Substitutions in a minibinder against a SegE-like GIY-YIG domain

A phenylalanine on a target helix sat at the centre of the site, with side chains from both binder helices gathered around its ring. The target was a putative endonuclease, a SegE-like GIY-YIG domain-containing protein, and the binder was a 65-residue minibinder.

Target sequence: MSYENPWRYNDEIVDENVPEDAVSFVYRITNIISGRQYLGKKTLSFKKTRAPLKGKKRKRKSYTDSGWREYYGSNLELNEERTLIGNHNFKREILRFCKTKGEASYYEAKYIFGEDAIIKETYYNEWCSLKVSKSHIRL

Starting binder: SREELKAEIRYLEMMIRGYEAMKRQLEAWLAAGLEPGMLRYAIATVEMVIARKKRRLAEVKRMLQ

Structure prediction before any mutation:
Amino acid sequence: MSYENPWRYNDEIVDENVPEDAVSFVYRITNIISGRQYLGKKTLSFKKTRAPLKGKKRKRKSYTDSGWREYYGSNLELNEERTLIGNHNFKREILRFCKTKGEASYYEAKYIFGEDAIIKETYYNEWCSLKVSKSHIRL
Amino acid sequence: SREELKAEIRYLEMMIRGYEAMKRQLEAWLAAGLEPGMLRYAIATVEMVIARKKRRLAEVKRMLQ
Repeated sequence: MSYENPWRYNDEIVDENVPEDAVSFVYRITNIISGRQYLGKKTLSFKKTRAPLKGKKRKRKSYTDSGWREYYGSNLELNEERTLIGNHNFKREILRFCKTKGEASYYEAKYIFGEDAIIKETYYNEWCSLKVSKSHIRL
Repeated sequence: SREELKAEIRYLEMMIRGYEAMKRQLEAWLAAGLEPGMLRYAIATVEMVIARKKRRLAEVKRMLQ
């Protein structure tokens, strides 16, 4: 059973079929009404090394789910639009699973600059991601 | 308004610092021998964005004088 408006990788729904060694993924979110896109990265689980139990030497490892299944990116303008037109108007695609956070940062940059996302008005990655959006764009 | 211009200055300064840090990261990857064509393009793109934001920053500061 999948969750609402699931992430897709190579057109397949992603739920429990995440690669075992994946730490993070690079993604695209598309507003299907406007065609506007956002490129980003998301950690799958927060790997937490817990202190050893009292009297033990070995550290314990645990994983805290990142909430990635419900995640729609951190871009303010995208999320404001999502509130207005609904989740189903935002397609979520995984572009690459990454084995380290460094790999995710590198591939995120590769996608962003390879698609000119910070200069094209067809991407949310431009200045339109400002928190103080209404004051600075007036002429 | 004057307050809106001040908010824009704070935002632009933050963004410029952020892009300068990104440029340093791109330069580090380039120095490590990673994809030089794409990284040089990315550095040039970031430099253009910084220049654009610095021009806007100067403009906004003049509006407050």

All structures and outcomes here were computed predictions, and none was measured at the bench.

At the start, the target's Phe113 was covered by binder residues Leu26, Ala42, Thr45 and Val46. On one side, the binder's Trp29, Leu34 and Glu35 met target Tyr106, with Glu35 also forming a salt bridge to target Lys110. Elsewhere, binder Tyr41 hydrogen-bonded to target Asp116, and binder Met48 and Val49 rested on target Ile119 and Ile118, respectively. Each candidate was made from, and compared with, the best design so far, called the baseline.

Candidate 1. The verdict on Gly18 to Asn, in the binder's first helix, was improved predicted binding. Neither residue kept a steady contact with the target, so the contacts did not explain the gain. Glycine is unusually flexible, and replacing it may have steadied the helix. Asn18 entered the baseline.

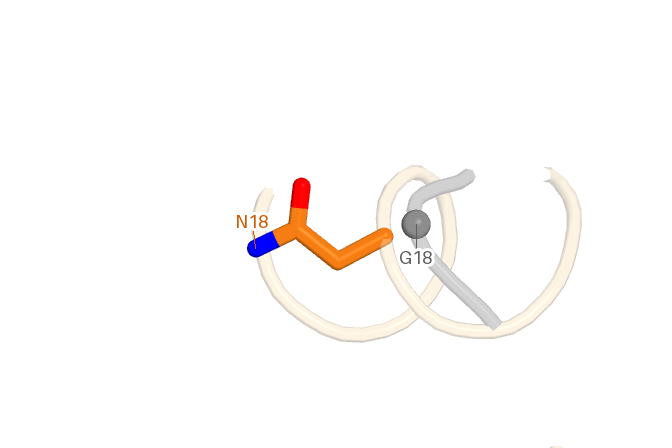
Gly18 to Asn, with the old side chain gray and the new one orange; target residues, blue in these close-ups, were too distant to draw here. Each close-up shows one of several predicted models, with close polar atoms joined by dashes; the text goes by what most predictions agree on, which may be fewer bonds.

Candidate 2. The variant with Tyr11 to Phe in the first helix and Tyr41 to Glu in the second was predicted to be a far weaker binder than the baseline. Tyr11 had rested on target Leu130, and Tyr41 had hydrogen-bonded to target Asp116. The variant could not be placed reliably. Glutamate beside an aspartate could be repelled, but this pair did not isolate that effect.

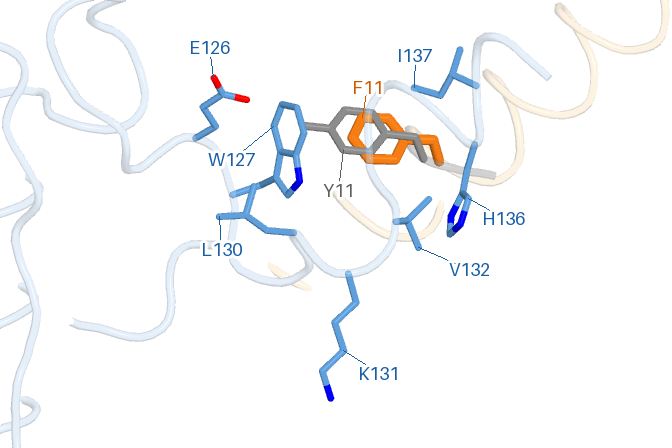
Tyr11 to Phe, with target residues including Glu126, Trp127, Leu130 and Lys131.

Candidate 3. With Met15 changed to Ala in the first helix, computed affinity fell sharply. The methionine had only grazed target Glu126, yet no dependable binding mode remained without it. So light a contact did not account for so large a loss.

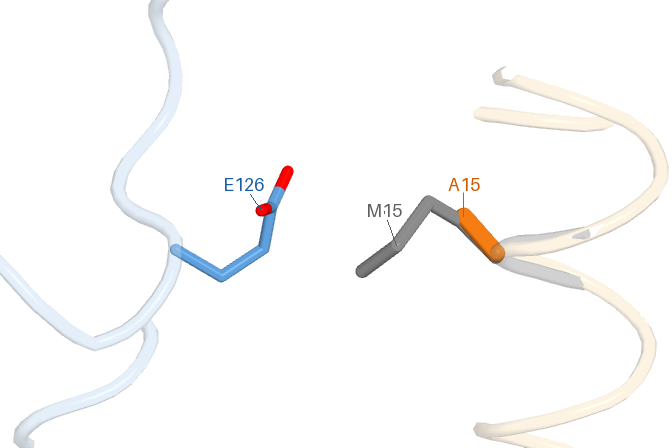
Met15 to Ala near target Glu126, with the variant laid onto the earlier design's pose.

Candidate 4. With Tyr11 to Phe alone, the binder was predicted to hold the target much less firmly. The ring moved from target Leu130 to Trp127, the binder shifted, and its Tyr19 lost contact with target Glu126. Only a hydroxyl had been removed, and no hydrogen bond to the target had been seen for it, which suggested that this baseline was easily unsettled.

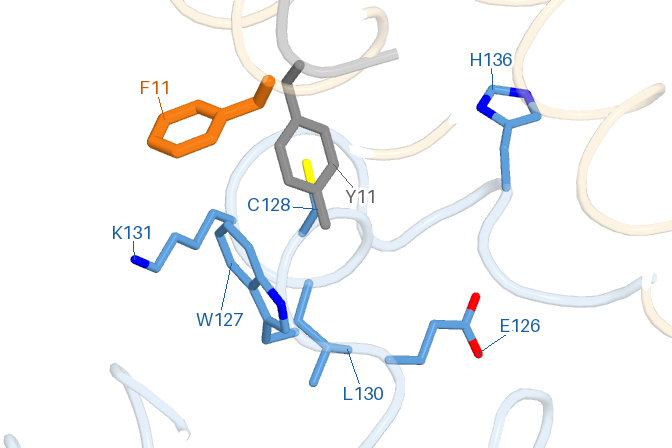
Tyr11 to Phe, with target residues including Glu126, Trp127, Cys128 and Leu130.

Candidate 5. Binding after Met15 to Glu together with Arg52 to Tyr, in the second helix, was greatly reduced, at least as modelled. Met15 had brushed target Glu126, while Arg52 had no regular partner, and the new complex was too uncertain to read. Adding an acid near Glu126 while removing a positive charge may have been unfavorable, though neither substitution could be singled out.

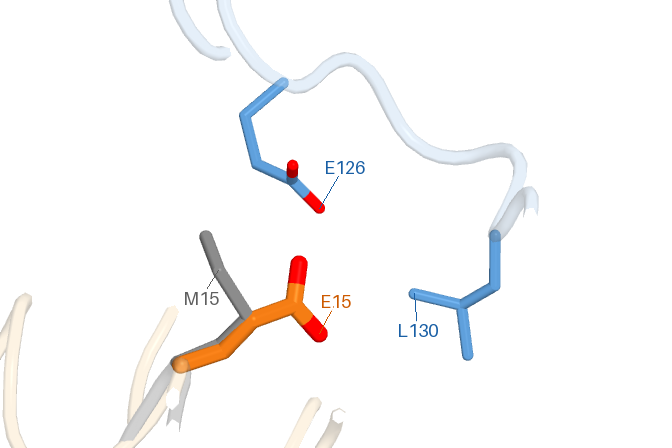
Met15 to Glu near target Glu126 and Leu130, with the variant laid onto the earlier design's pose.

Candidate 6. Predicted binding after Leu34 to Ile, in the binder's loop, and Arg52 to Asp was far worse than the baseline's. Leu34 had leaned on target Tyr106, whereas Ile34 found no lasting contact, and position 52 had none before or after. The binder shifted, separating its Tyr19 from target Glu126, Met22 from target Phe113 and Trp29 from target Ser105. Isoleucine's branching near the backbone, the charge reversal, or both could have been responsible.

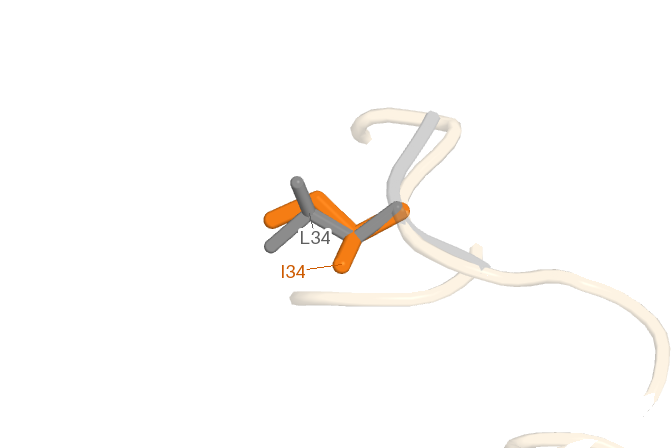
Leu34 to Ile, with the old binder laid onto the new pose and no target residue near enough to draw.

Candidate 7. For Tyr11 to Phe combined with Ala42 to Gly, the computed verdict was greatly reduced binding. Tyr11 had touched target Leu130, and Ala42, in the second helix, had set its methyl group against target Phe113. No trustworthy arrangement emerged afterward. Glycine would remove that methyl and could loosen the helix, but Phe11 alone had already been damaging on this baseline.

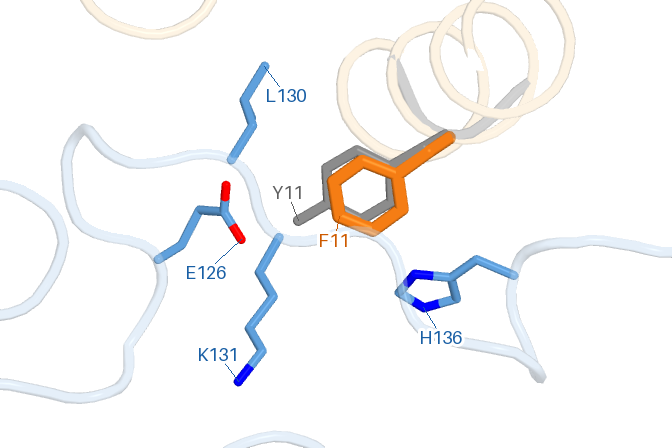
Tyr11 to Phe near target Glu126, Leu130, Lys131 and His136, with the variant laid onto the earlier design's pose.

Candidate 8. The Trp29 to Thr variant was modelled as a far weaker binder than the baseline. From the first helix, the tryptophan had spanned target Ser105, Tyr106 and Ala109. With threonine, the binder had no well-defined position. A small polar side chain probably could not replace an indole broad enough to cover a turn of the target helix.

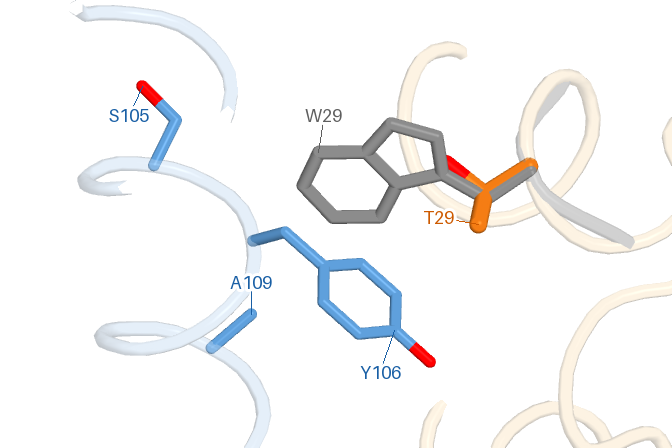
Trp29 to Thr near target Ser105, Tyr106 and Ala109, with the variant laid onto the earlier design's pose.

Candidate 9. With Met38 to Phe and Thr45 to Ile, both in the second helix, predicted affinity increased. Phe38 kept the methionine's contacts with target Tyr106 and Lys110 and also reached Ala109. Ile45 stayed on target Phe113 but gave up the threonine's contact with Ile118, and binder Tyr19 slipped off target Glu126. A rigid ring and a fully nonpolar side chain plausibly suited this hydrophobic patch, although their shares of the gain could not be separated. Both were carried forward.

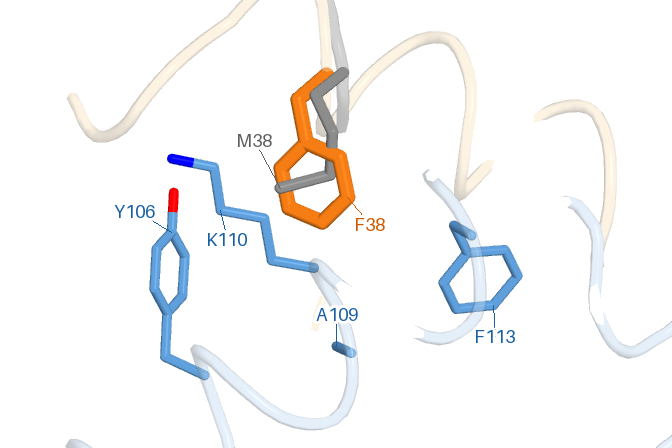
Met38 to Phe, with target Tyr106, Ala109, Lys110 and Phe113.

Candidate 10. With Ala42 to Thr, the binder was expected to hold the target far less firmly. Alanine had sat directly against target Phe113, and the threonine variant found no convincing fit. There was probably too little room beside the ring for a branched side chain bearing a hydroxyl.

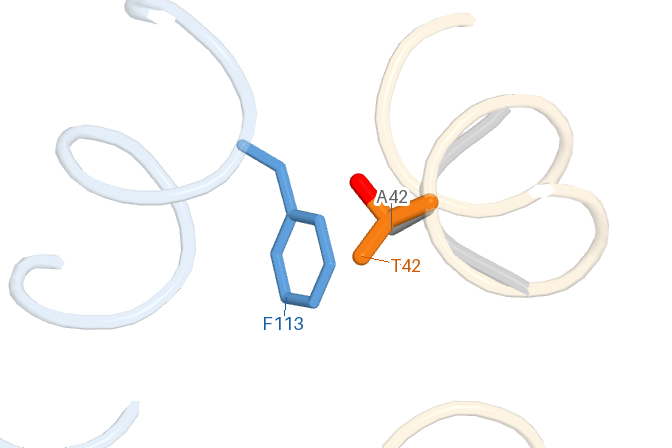
Ala42 to Thr beside target Phe113, with the variant laid onto the earlier design's pose.

Candidate 11. Binding after Phe38 to Asp was much reduced, according to the prediction. The ring had lain across target Tyr106, Ala109 and Lys110, and without it the binder's placement became uncertain. Aspartate might in principle have paired with the lysine, but the result suggested that nonpolar coverage mattered more here.

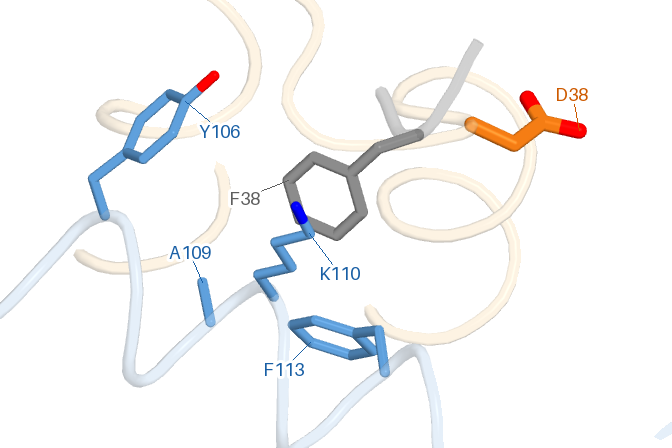
Phe38 to Asp, with target Tyr106, Ala109, Lys110 and Phe113.

Candidate 12. Computed binding after Ala44 to Ser, in the second helix, was better than the baseline's. Neither side chain consistently touched the target, leaving the gain without a direct explanation. In the resulting complex, binder Tyr19 was back against target Glu126. Ser44 joined Asn18, Phe38 and Ile45 in the baseline.

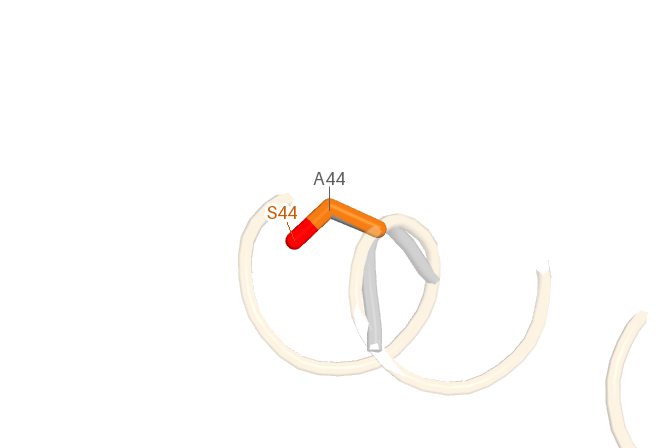
Ala44 to Ser, with the old binder laid onto the new pose and no target residue near enough to draw.

Candidate 13. The verdict on Glu35 to Lys, in the loop, with Arg52 to His was a steep drop in predicted binding. Glu35 had hydrogen-bonded to target Tyr106 and formed a salt bridge with Lys110, but Lys35 engaged neither. The binder adopted a different pose, in which position 52, previously unpartnered, met target Ile33. Repulsion between the two lysines was a likely contributor, though it was not tested alone.

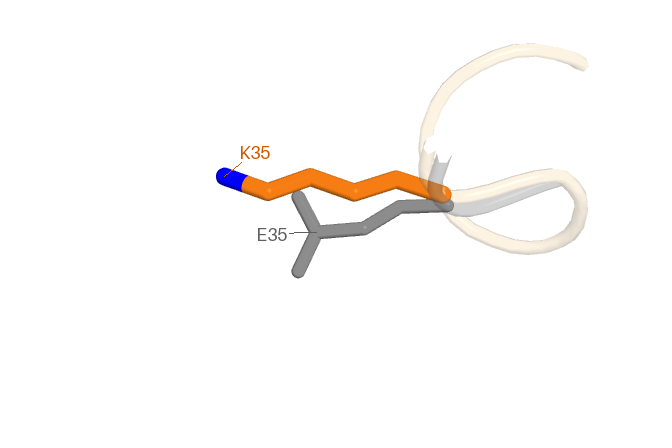
Glu35 to Lys, with the old binder laid onto the new pose and no target residue near enough to draw.

Candidate 14. The Tyr11 to Phe variant of the current baseline was about equal to it in predicted binding. Tyr11 had by now settled against target Ser129, and Phe11 touched both Ser129 and Leu130 as the binder shifted. The same substitution had been costly in candidate 4, so the intervening changes may have made the interface less dependent on this position. Tyr11 was retained.

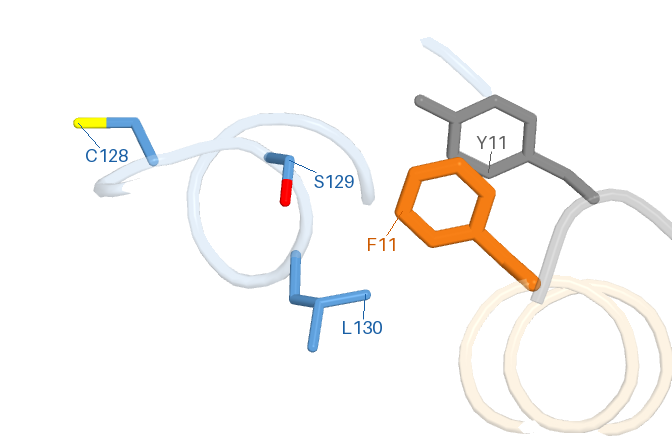
Tyr11 to Phe, with target Cys128, Ser129 and Leu130.

Candidate 15. When Met15 to Ala was repeated on this baseline, modelled affinity was roughly maintained. Methionine had made glancing contact with target Glu126 and Ser129, and alanine made none that lasted. The contrast with candidate 3 suggested that firmer anchoring elsewhere had made the long side chain dispensable. The baseline kept Met15.

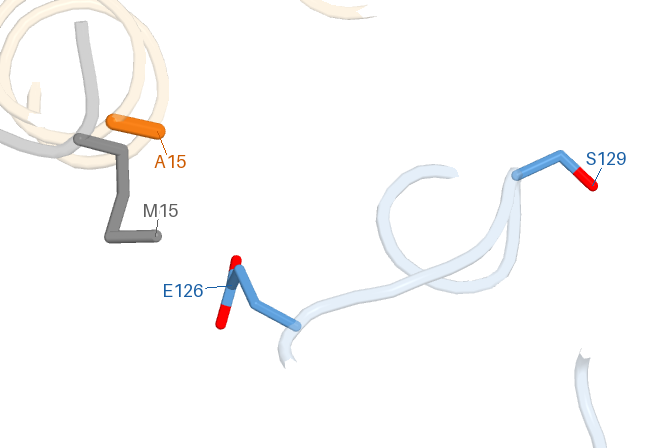
Met15 to Ala, with target Glu126 and Ser129.

Candidate 16. With Tyr19 to Ser, in the first helix, the binder's predicted hold on the target was far looser. Tyrosine had lain against target Ile118 and Glu126 and hydrogen-bonded to the latter. Serine kept none of this, and the binder moved. It still offered a hydroxyl, but presumably lacked the reach and nonpolar surface supplied by the ring.

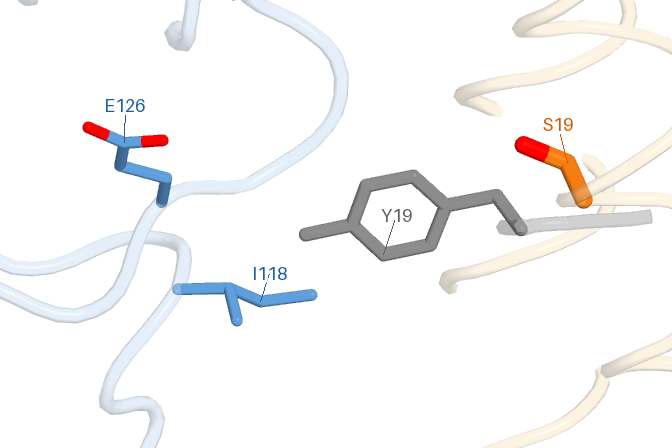
Tyr19 to Ser, with target Ile118 and Glu126.

Candidate 17. Predicted binding after Glu35 to Gln was far worse than the baseline's. Glutamine hydrogen-bonded to target Tyr106 and Lys110, but the close packing against them and the salt bridge to Lys110 were gone, and the binder shifted. Since the two side chains are nearly the same size, the negative charge was probably what mattered.

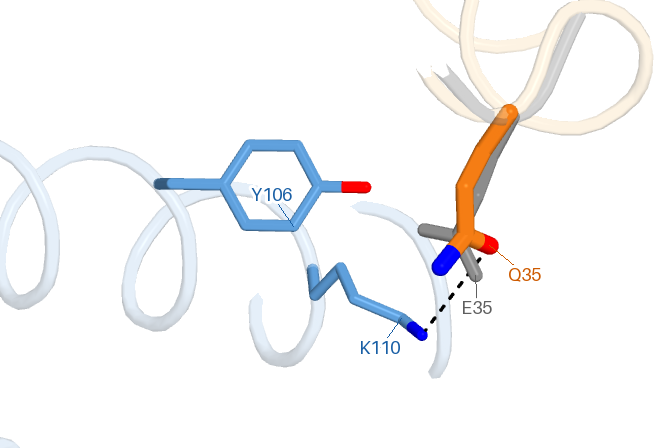
Glu35 to Gln, with target Tyr106 and Lys110.

The best design overall was candidate 12, carrying Gly18 to Asn, Met38 to Phe, Ala44 to Ser and Thr45 to Ile. It was predicted to bind far better than the starting design, and its interface was modelled with confidence.

Final binder: SREELKAEIRYLEMMIRNYEAMKRQLEAWLAAGLEPGFLRYAISIVEMVIARKKRRLAEVKRMLQ

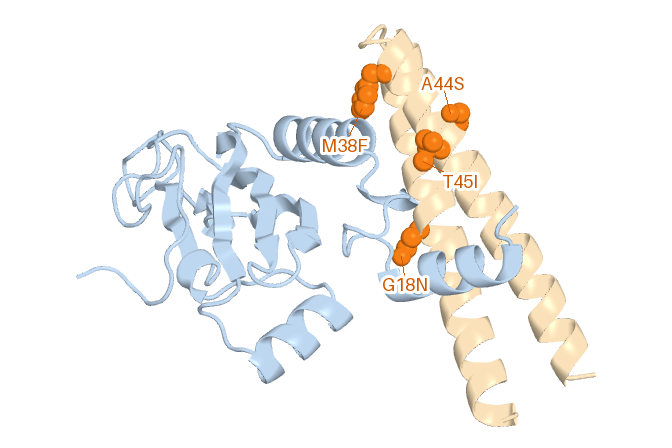
The whole final complex, with the target pale blue, the binder pale orange and the side chains that differ from the start as orange spheres.

The predictions favored a close nonpolar enclosure of target Phe113, built from binder Met22, Leu26, Phe38, Ala42, Ile45 and Val46, with alanine preferred over threonine at 42. Over target Tyr106 and Ala109 they favored large hydrophobic side chains, namely binder Trp29 and Phe38, with Leu34 alongside Tyr106. The gain from Phe38 and Ile45 was seen only as a pair.

Around that core, the favored polar residues were a glutamate at binder position 35, facing target Lys110, and a tyrosine at 19, reaching target Glu126. Binder Tyr41 also hydrogen-bonded to target Asp116, and binder Lys53 formed a salt bridge with Glu126, though neither was tested alone. Asn18 and Ser44 helped without steady target contacts, while tolerance at positions 11 and 15 depended on the rest of the binder. The changes to avoid, as predicted, were shrinking the aromatic residues at 19 or 29, crowding position 42, putting an acid at 38, and removing the negative charge at 35.